The target is a PilT domain protein from Nostocales. The site is a strand with helices and loops around it, offering backbone for strand pairing, hydrophobic patches and scattered charges. There are no binding measurements here: every structure and effect comes from computational prediction.

Target sequence: MRISDALVGVSRLFLDTAPVIYFVERHPQFVDLVDPIFELLSTDITPVASGITLSECLVGAMALGLVDLEQAFVDVLQPEQVILVDINAAIAREAARIRVHYKLQLLDALQVAVA

Starting binder, 67 residues: QDVYVMLALPNLKKYEGLSKEEMREKMIERFEKILDAFIDANGNPSEQAIEAMKALFEKFLEPFDAQ

Predicted starting complex, target first:
């Protein structure tokens, strides 16, 4: 099944960290999975992400001093292209509930709460 | 209708040092928790949204099924 088929009719797609990393860094195994997804984001599907998506993407590039990679992540997640959701107190409280109830890592719970 | 999907693929760097089987098991466990939480948070999302999330994750897992 092609990935585009799975997304038929989808209007908004929340981007966690890993797909963005695979797309920007051109992951040799997963770039073929994520490229079609990102092509749909330019036309039919509205991308949504959070400050956590941005921060997690940037950490590796900053730690290695890879300025061009850092800028690539900033560019992909620019507000003109992606709706970035702020992590406010209400989202933080919901993430705590999710972590306790579903035993998720806190960052994963925060991303679900943003979504 | 606004169909909203969360693209929650695993970050392989978090599983470094594990065998393929251990990575697969942990990635499935995490996905199931995220899916359950997403359903709870979104008030019974459409079957289409749920199936899209599963299909994307299953496609991601294909390289890990061989062992």
């Amino acid at each position: 099944m092609r990935i585009s088929d799975a997304l038929v009719g989808v209007s908004r797609l929340f981007l966690d960290t890993a797909p963005v990393i695979y797309f920007v860094e051109r992951h040799p195994q997963f770039v073929d999975l994520v490229d079609p997804i990102f092509e749909l984001l330019s036309t039919d599907i509205t991308p949504v992400a959070s400050g956590i998506t941005l921060s997690e993407c940037l950490v590796g590039a900053m730690a290695l001093g890879l300025v061009d990679l850092e800028q690539a992540f900033v560019d992909v997640l620019q507000p003109e292209q992606v709706i970035l959701v702020d992590i406010n107190a209400a989202i933080a409280r919901e993430a705590a509930r999710i972590r306790v109830h579903y035993k998720l890592q806190l960052l994963d719970a925060l991303q679900v709460a943003v979504a | 209708q606004d169909v909203y999907v969360m693209l929650a693929l695993p970050n392989l760097k978090k599983y470094e040092g594990l065998s393929k089987e251990e990575m697969r098991e942990k990635m499935i466990e995490r996905f199931e928790k995220i899916l359950d939480a997403f359903i709870d948070a979104n008030g019974n999302p459409s079957e289409q949204a749920i199936e899209a999330m599963k299909a994307l994750f299953e496609k991601f897992l294909e390289p890990f099924d061989a062992q």

The binder pairs its strand with target Arg12 to Phe14. Its first helix lies against target Tyr102 and Leu104, and its second covers target Ile3, Phe30 and Leu33. Each candidate mutates the binder and is compared with the template, meaning the best design so far.

In this model, p.Pro10Met with p.Asp40Leu appears to leave binding no better or worse. Loop position 10 hydrogen-bonds to target Tyr22 through its backbone, which methionine preserves. In the first helix, Leu40 still rests on target Tyr102 but cannot make the aspartate's hydrogen bond. Small gains elsewhere may offset that loss.

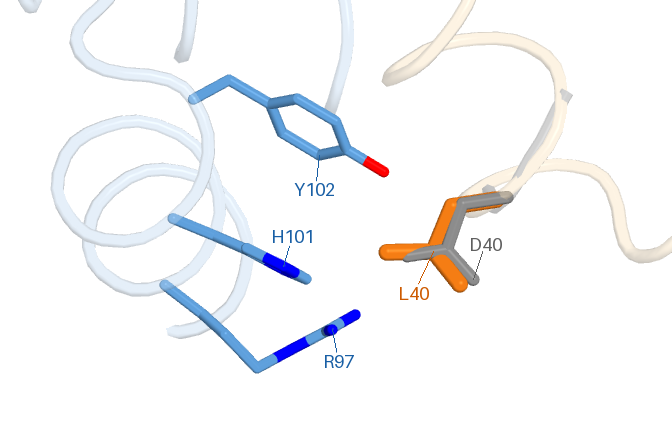
The p.Asp40Leu mutation beside target Arg97, His101 and Tyr102, with the old side chain gray, the new one orange and target residues blue. Here and below, any dashes link polar atoms that lie close in one sampled model; some don't hold up in repeat predictions, and the text doesn't count them.

With p.Phe60Tyr, the binder is predicted to perform like the template. The ring, on the second helix, stays against target Tyr22, Phe30 and Leu33, and the new hydroxyl bonds to Tyr22. That bond may only repay the cost of taking the hydroxyl out of water.

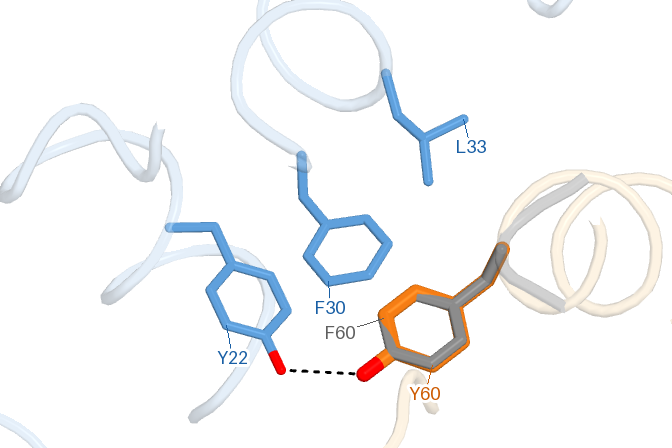
The p.Phe60Tyr mutation with target Tyr22, Phe30 and Leu33.

With p.Asp2Arg in place, the modelled binder matches the template. Asp2, in the N-terminal loop, only grazes target Ser11 and Arg12. Arginine puts a like charge near Arg12, but a flexible end can probably tolerate that.

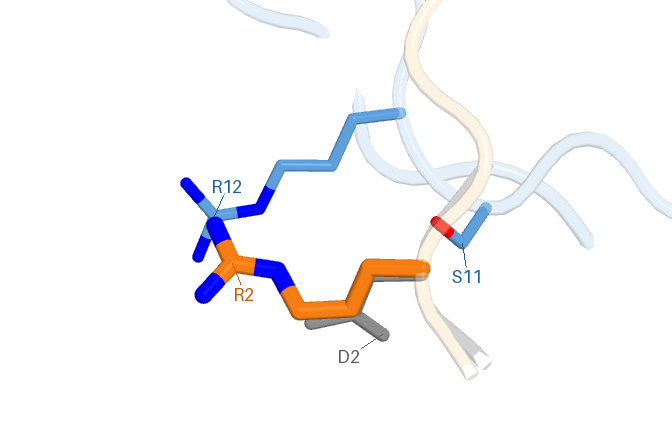
The p.Asp2Arg mutation near target Ser11 and Arg12.

The verdict on p.Ala41Leu is unchanged predicted binding. Ala41, in the first helix, hardly reaches target Glu94 and Val112, whereas leucine packs against both and against Ile98. There is room here, but filling it with a hydrocarbon is apparently not enough.

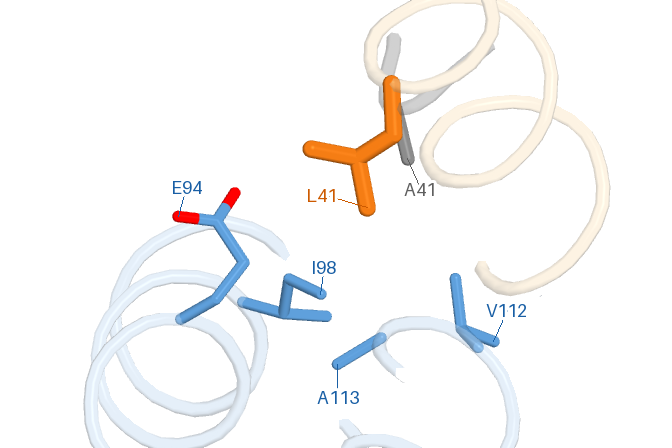
The p.Ala41Leu mutation among target Glu94, Ile98, Val112 and Ala113.

The p.Ala55Glu variant's affinity is estimated to be close to the template's. From the second helix, glutamate lies against target Met1 and Ala6, which alanine only brushes. Its carboxylate finds no bonding partner on this largely nonpolar patch, which may explain the flat result.

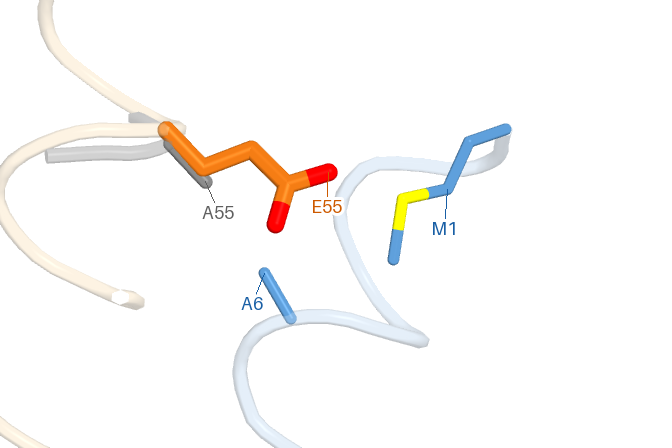
The p.Ala55Glu mutation beside target Met1 and Ala6.

Consider p.Asp2Ile, which tends to leave predicted binding alone. Isoleucine trades the faint contact with target Ser11 and Arg12 for packing on Ala6, Leu7 and Val10. With acidic, basic and hydrophobic residues all faring alike, this position seems to contribute little.

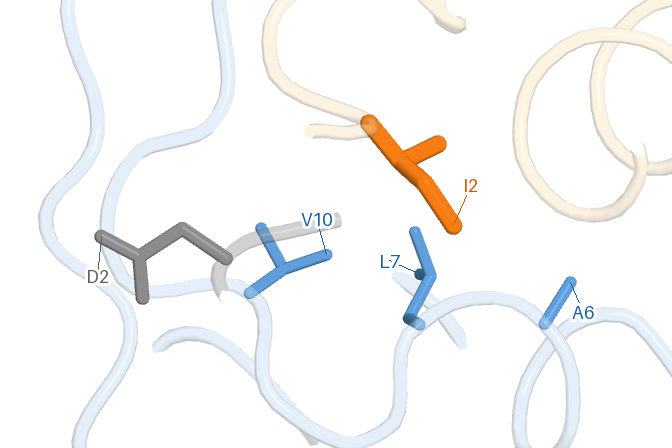
The p.Asp2Ile mutation with target Ala6, Leu7 and Val10, the old binder laid onto the new pose.

The p.Val5Phe mutation appears to make the modelled binder neither stronger nor weaker. This strand residue keeps its backbone bonds to target Arg12 and Phe14 and its contact with Leu13, while the ring swaps Val10 for Leu7. It looks like an even exchange of hydrophobic contacts.

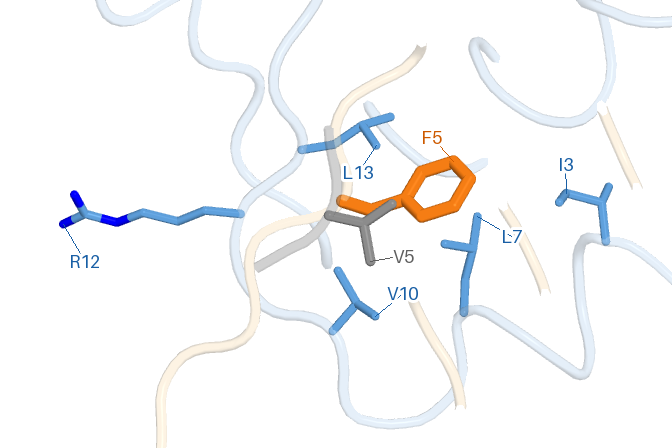
The p.Val5Phe mutation among target Ile3, Leu7, Val10, Arg12 and Leu13.

Carrying both p.Met6Trp and p.Leu7Ile, the binder is expected to perform like the template. On the strand, Trp6 keeps methionine's contacts with target Phe14, Gln111 and Val112 and adds a hydrogen bond to Asp16. Ile7 reproduces leucine's packing on target Leu13, Pro19 and Ile37. The original pair probably serves these surfaces well already.

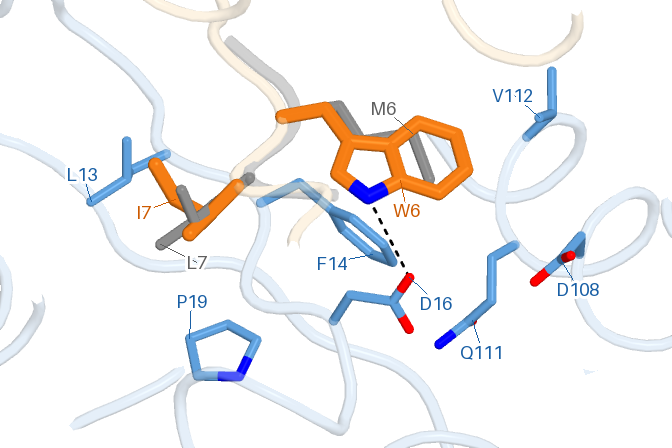
The p.Met6Trp and p.Leu7Ile mutations with target Leu13, Phe14, Asp16, Pro19, Asp108, Gln111 and Val112.

With p.Gln1Asn in place, the prediction again matches the template. Either amide at the binder's tip makes only glancing contact with target Ser11, so shortening it changes little.

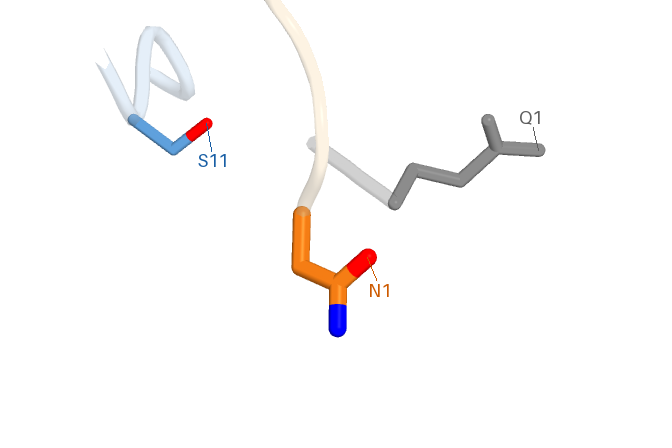
The p.Gln1Asn mutation near target Ser11.

For p.Asn11Trp, the computed verdict is unchanged binding. Loop residue Asn11 skims target Ala18, Ile21 and Tyr22, while tryptophan spreads over Thr17, Ala18, Ile21 and Glu56. The contacts don't explain why this extra coverage earns nothing.

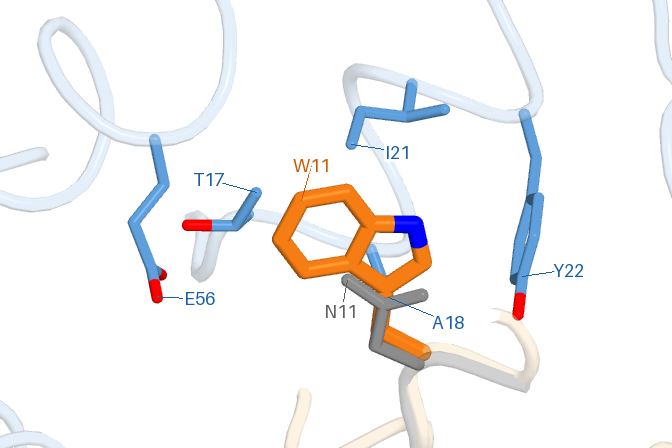
The p.Asn11Trp mutation with target Thr17, Ala18, Ile21, Tyr22 and Glu56.

The variant with p.Lys33Arg and p.Leu56Trp has an estimated affinity close to the template's. In the first helix, Arg33 keeps lysine's bond to the backbone of target Lys103 and its packing on Leu104. In the second, Trp56 extends leucine's patch of target Ile3 and Ile37 to Leu7 and Leu13. Both seem to do much the same job as before.

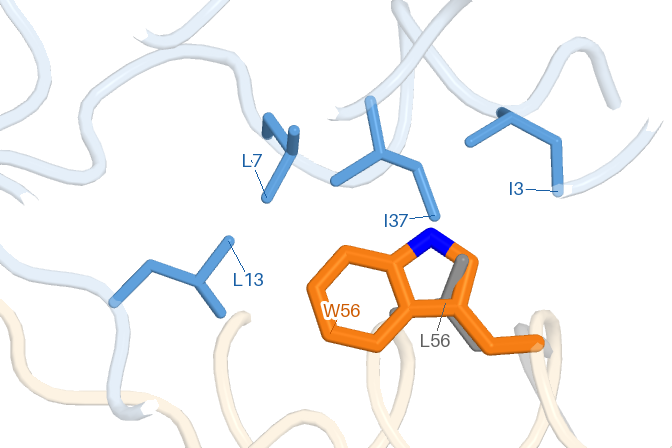
The p.Leu56Trp mutation among target Ile3, Leu7, Leu13 and Ile37.

Consider p.Ala55Tyr, which improves predicted binding. Where alanine scarcely meets the target, tyrosine packs on Met1, Ile3 and Ala6 and hydrogen-bonds to the Met1 backbone. Glutamate also reached this patch without benefit, so the gain plausibly comes from a broad ring with an anchoring hydroxyl. This candidate becomes the template.

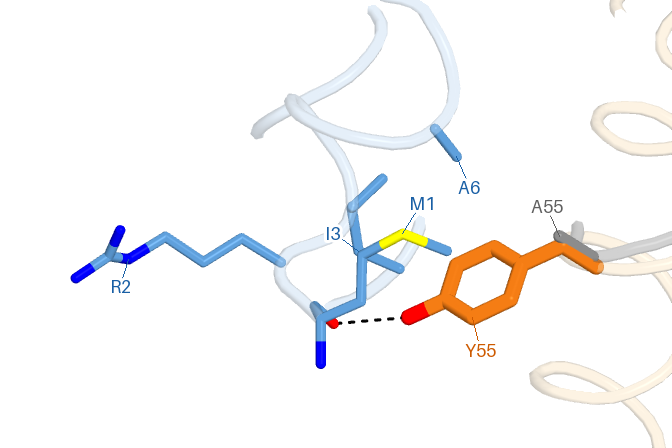
The p.Ala55Tyr mutation with target Met1, Arg2, Ile3 and Ala6.

In this model, adding p.Ala41Lys appears to leave the binder better at binding the target. Lysine goes well beyond alanine's light touch, running along target Glu94, Val112, Ala113 and Ala115 and hydrogen-bonding to the Ala115 backbone. Leucine, tried on the earlier template, offered packing alone, which suggests that length and a polar tip matter. Lys41 joins Tyr55 in the template.

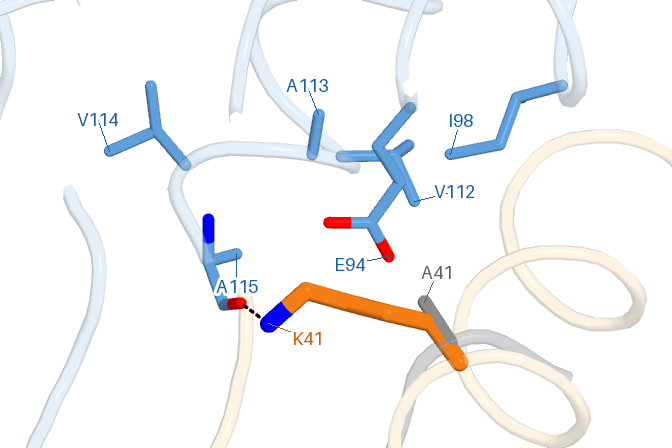
The p.Ala41Lys mutation among target Glu94, Ile98, Val112, Ala113, Val114 and Ala115.

With p.Asp2Gln and p.Leu9Ser, the binder is predicted to fall far below the template. Asp2 hydrogen-bonds to target Ser11 in this template, and glutamine bonds to Arg12 instead. Loop residue 9 still touches target Pro19, but serine offers its ring much less nonpolar surface. Binder Lys14 also loses its salt bridge to target Glu56. Position 2's earlier tolerance makes Ser9 the likelier cause, though neither mutation is tested alone. The template stays.

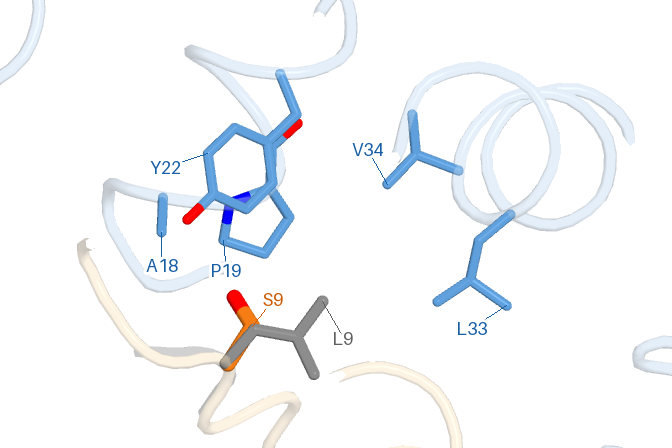
The p.Leu9Ser mutation with target Ala18, Pro19, Tyr22, Leu33 and Val34.

With p.Leu9Val and p.Arg30Thr in place, the modelled binder underperforms the template. Valine keeps contact with target Pro19, but has less reach than leucine. In the first helix, Arg30 forms salt bridges with target Asp16 and Asp108, both of which threonine gives up. Binder Lys14 switches from target Glu56 to Asp108, perhaps compensating in part. Either mutation could be responsible, and neither is kept.

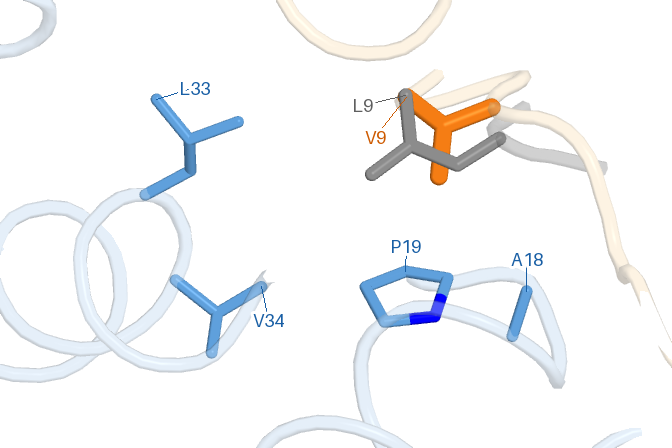
The p.Leu9Val mutation with target Ala18, Pro19, Leu33 and Val34.

The verdict on p.Asp40Glu with p.Phe57Ile is improved predicted binding. Glu40 keeps aspartate's packing and hydrogen bond with target Tyr102, and its longer chain reaches a salt bridge with Arg97. Position 57, in the second helix, has no lasting target contact as either residue. The salt bridge is the obvious explanation, but an indirect effect of Ile57 cannot be excluded. Both mutations are carried forward.

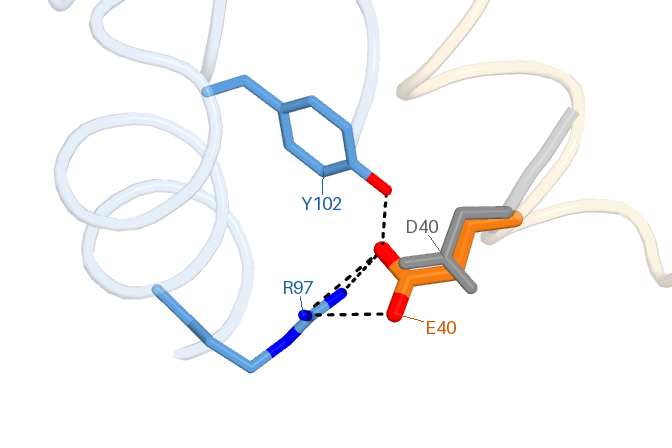
The p.Asp40Glu mutation beside target Arg97 and Tyr102.

The best design overall therefore combines p.Asp40Glu, p.Ala41Lys, p.Ala55Tyr and p.Phe57Ile. It is predicted to bind far better than the starting design, and its interface is modelled with confidence.

Final sequence: QDVYVMLALPNLKKYEGLSKEEMREKMIERFEKILDAFIEKNGNPSEQAIEAMKYLIEKFLEPFDAQ

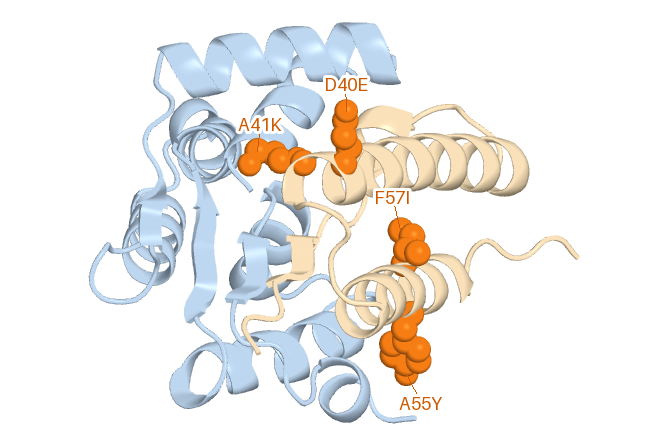
The final complex, with the target pale blue, the binder pale orange and the side chains that differ from the start as orange spheres.

For this target, the predictions favor a binder whose residues 3 to 7 pair with the backbone from target Ser11 to Asp16, with hydrophobic side chains at 5, 6 and 7. Around that strand, they favor an aromatic ring at binder 60 against target Tyr22, Phe30 and Leu33, and a basic residue at 33 reaching the target Lys103 backbone.

The predicted gains come with side chains that both pack and reach a polar partner: tyrosine at binder 55 for target Met1, lysine at 41 for the backbone near target Ala115, and probably glutamate at 40 for target Arg97 and Tyr102. Keep leucine at binder 9 against target Pro19 and arginine at 30 against target Asp16 and Asp108. Avoid shrinking either, bearing in mind that the evidence comes from paired mutations. Expect little from changing the binder's N-terminal tip or from adding bulk alone, and an extra hydrogen bond need not help where the packing is already good.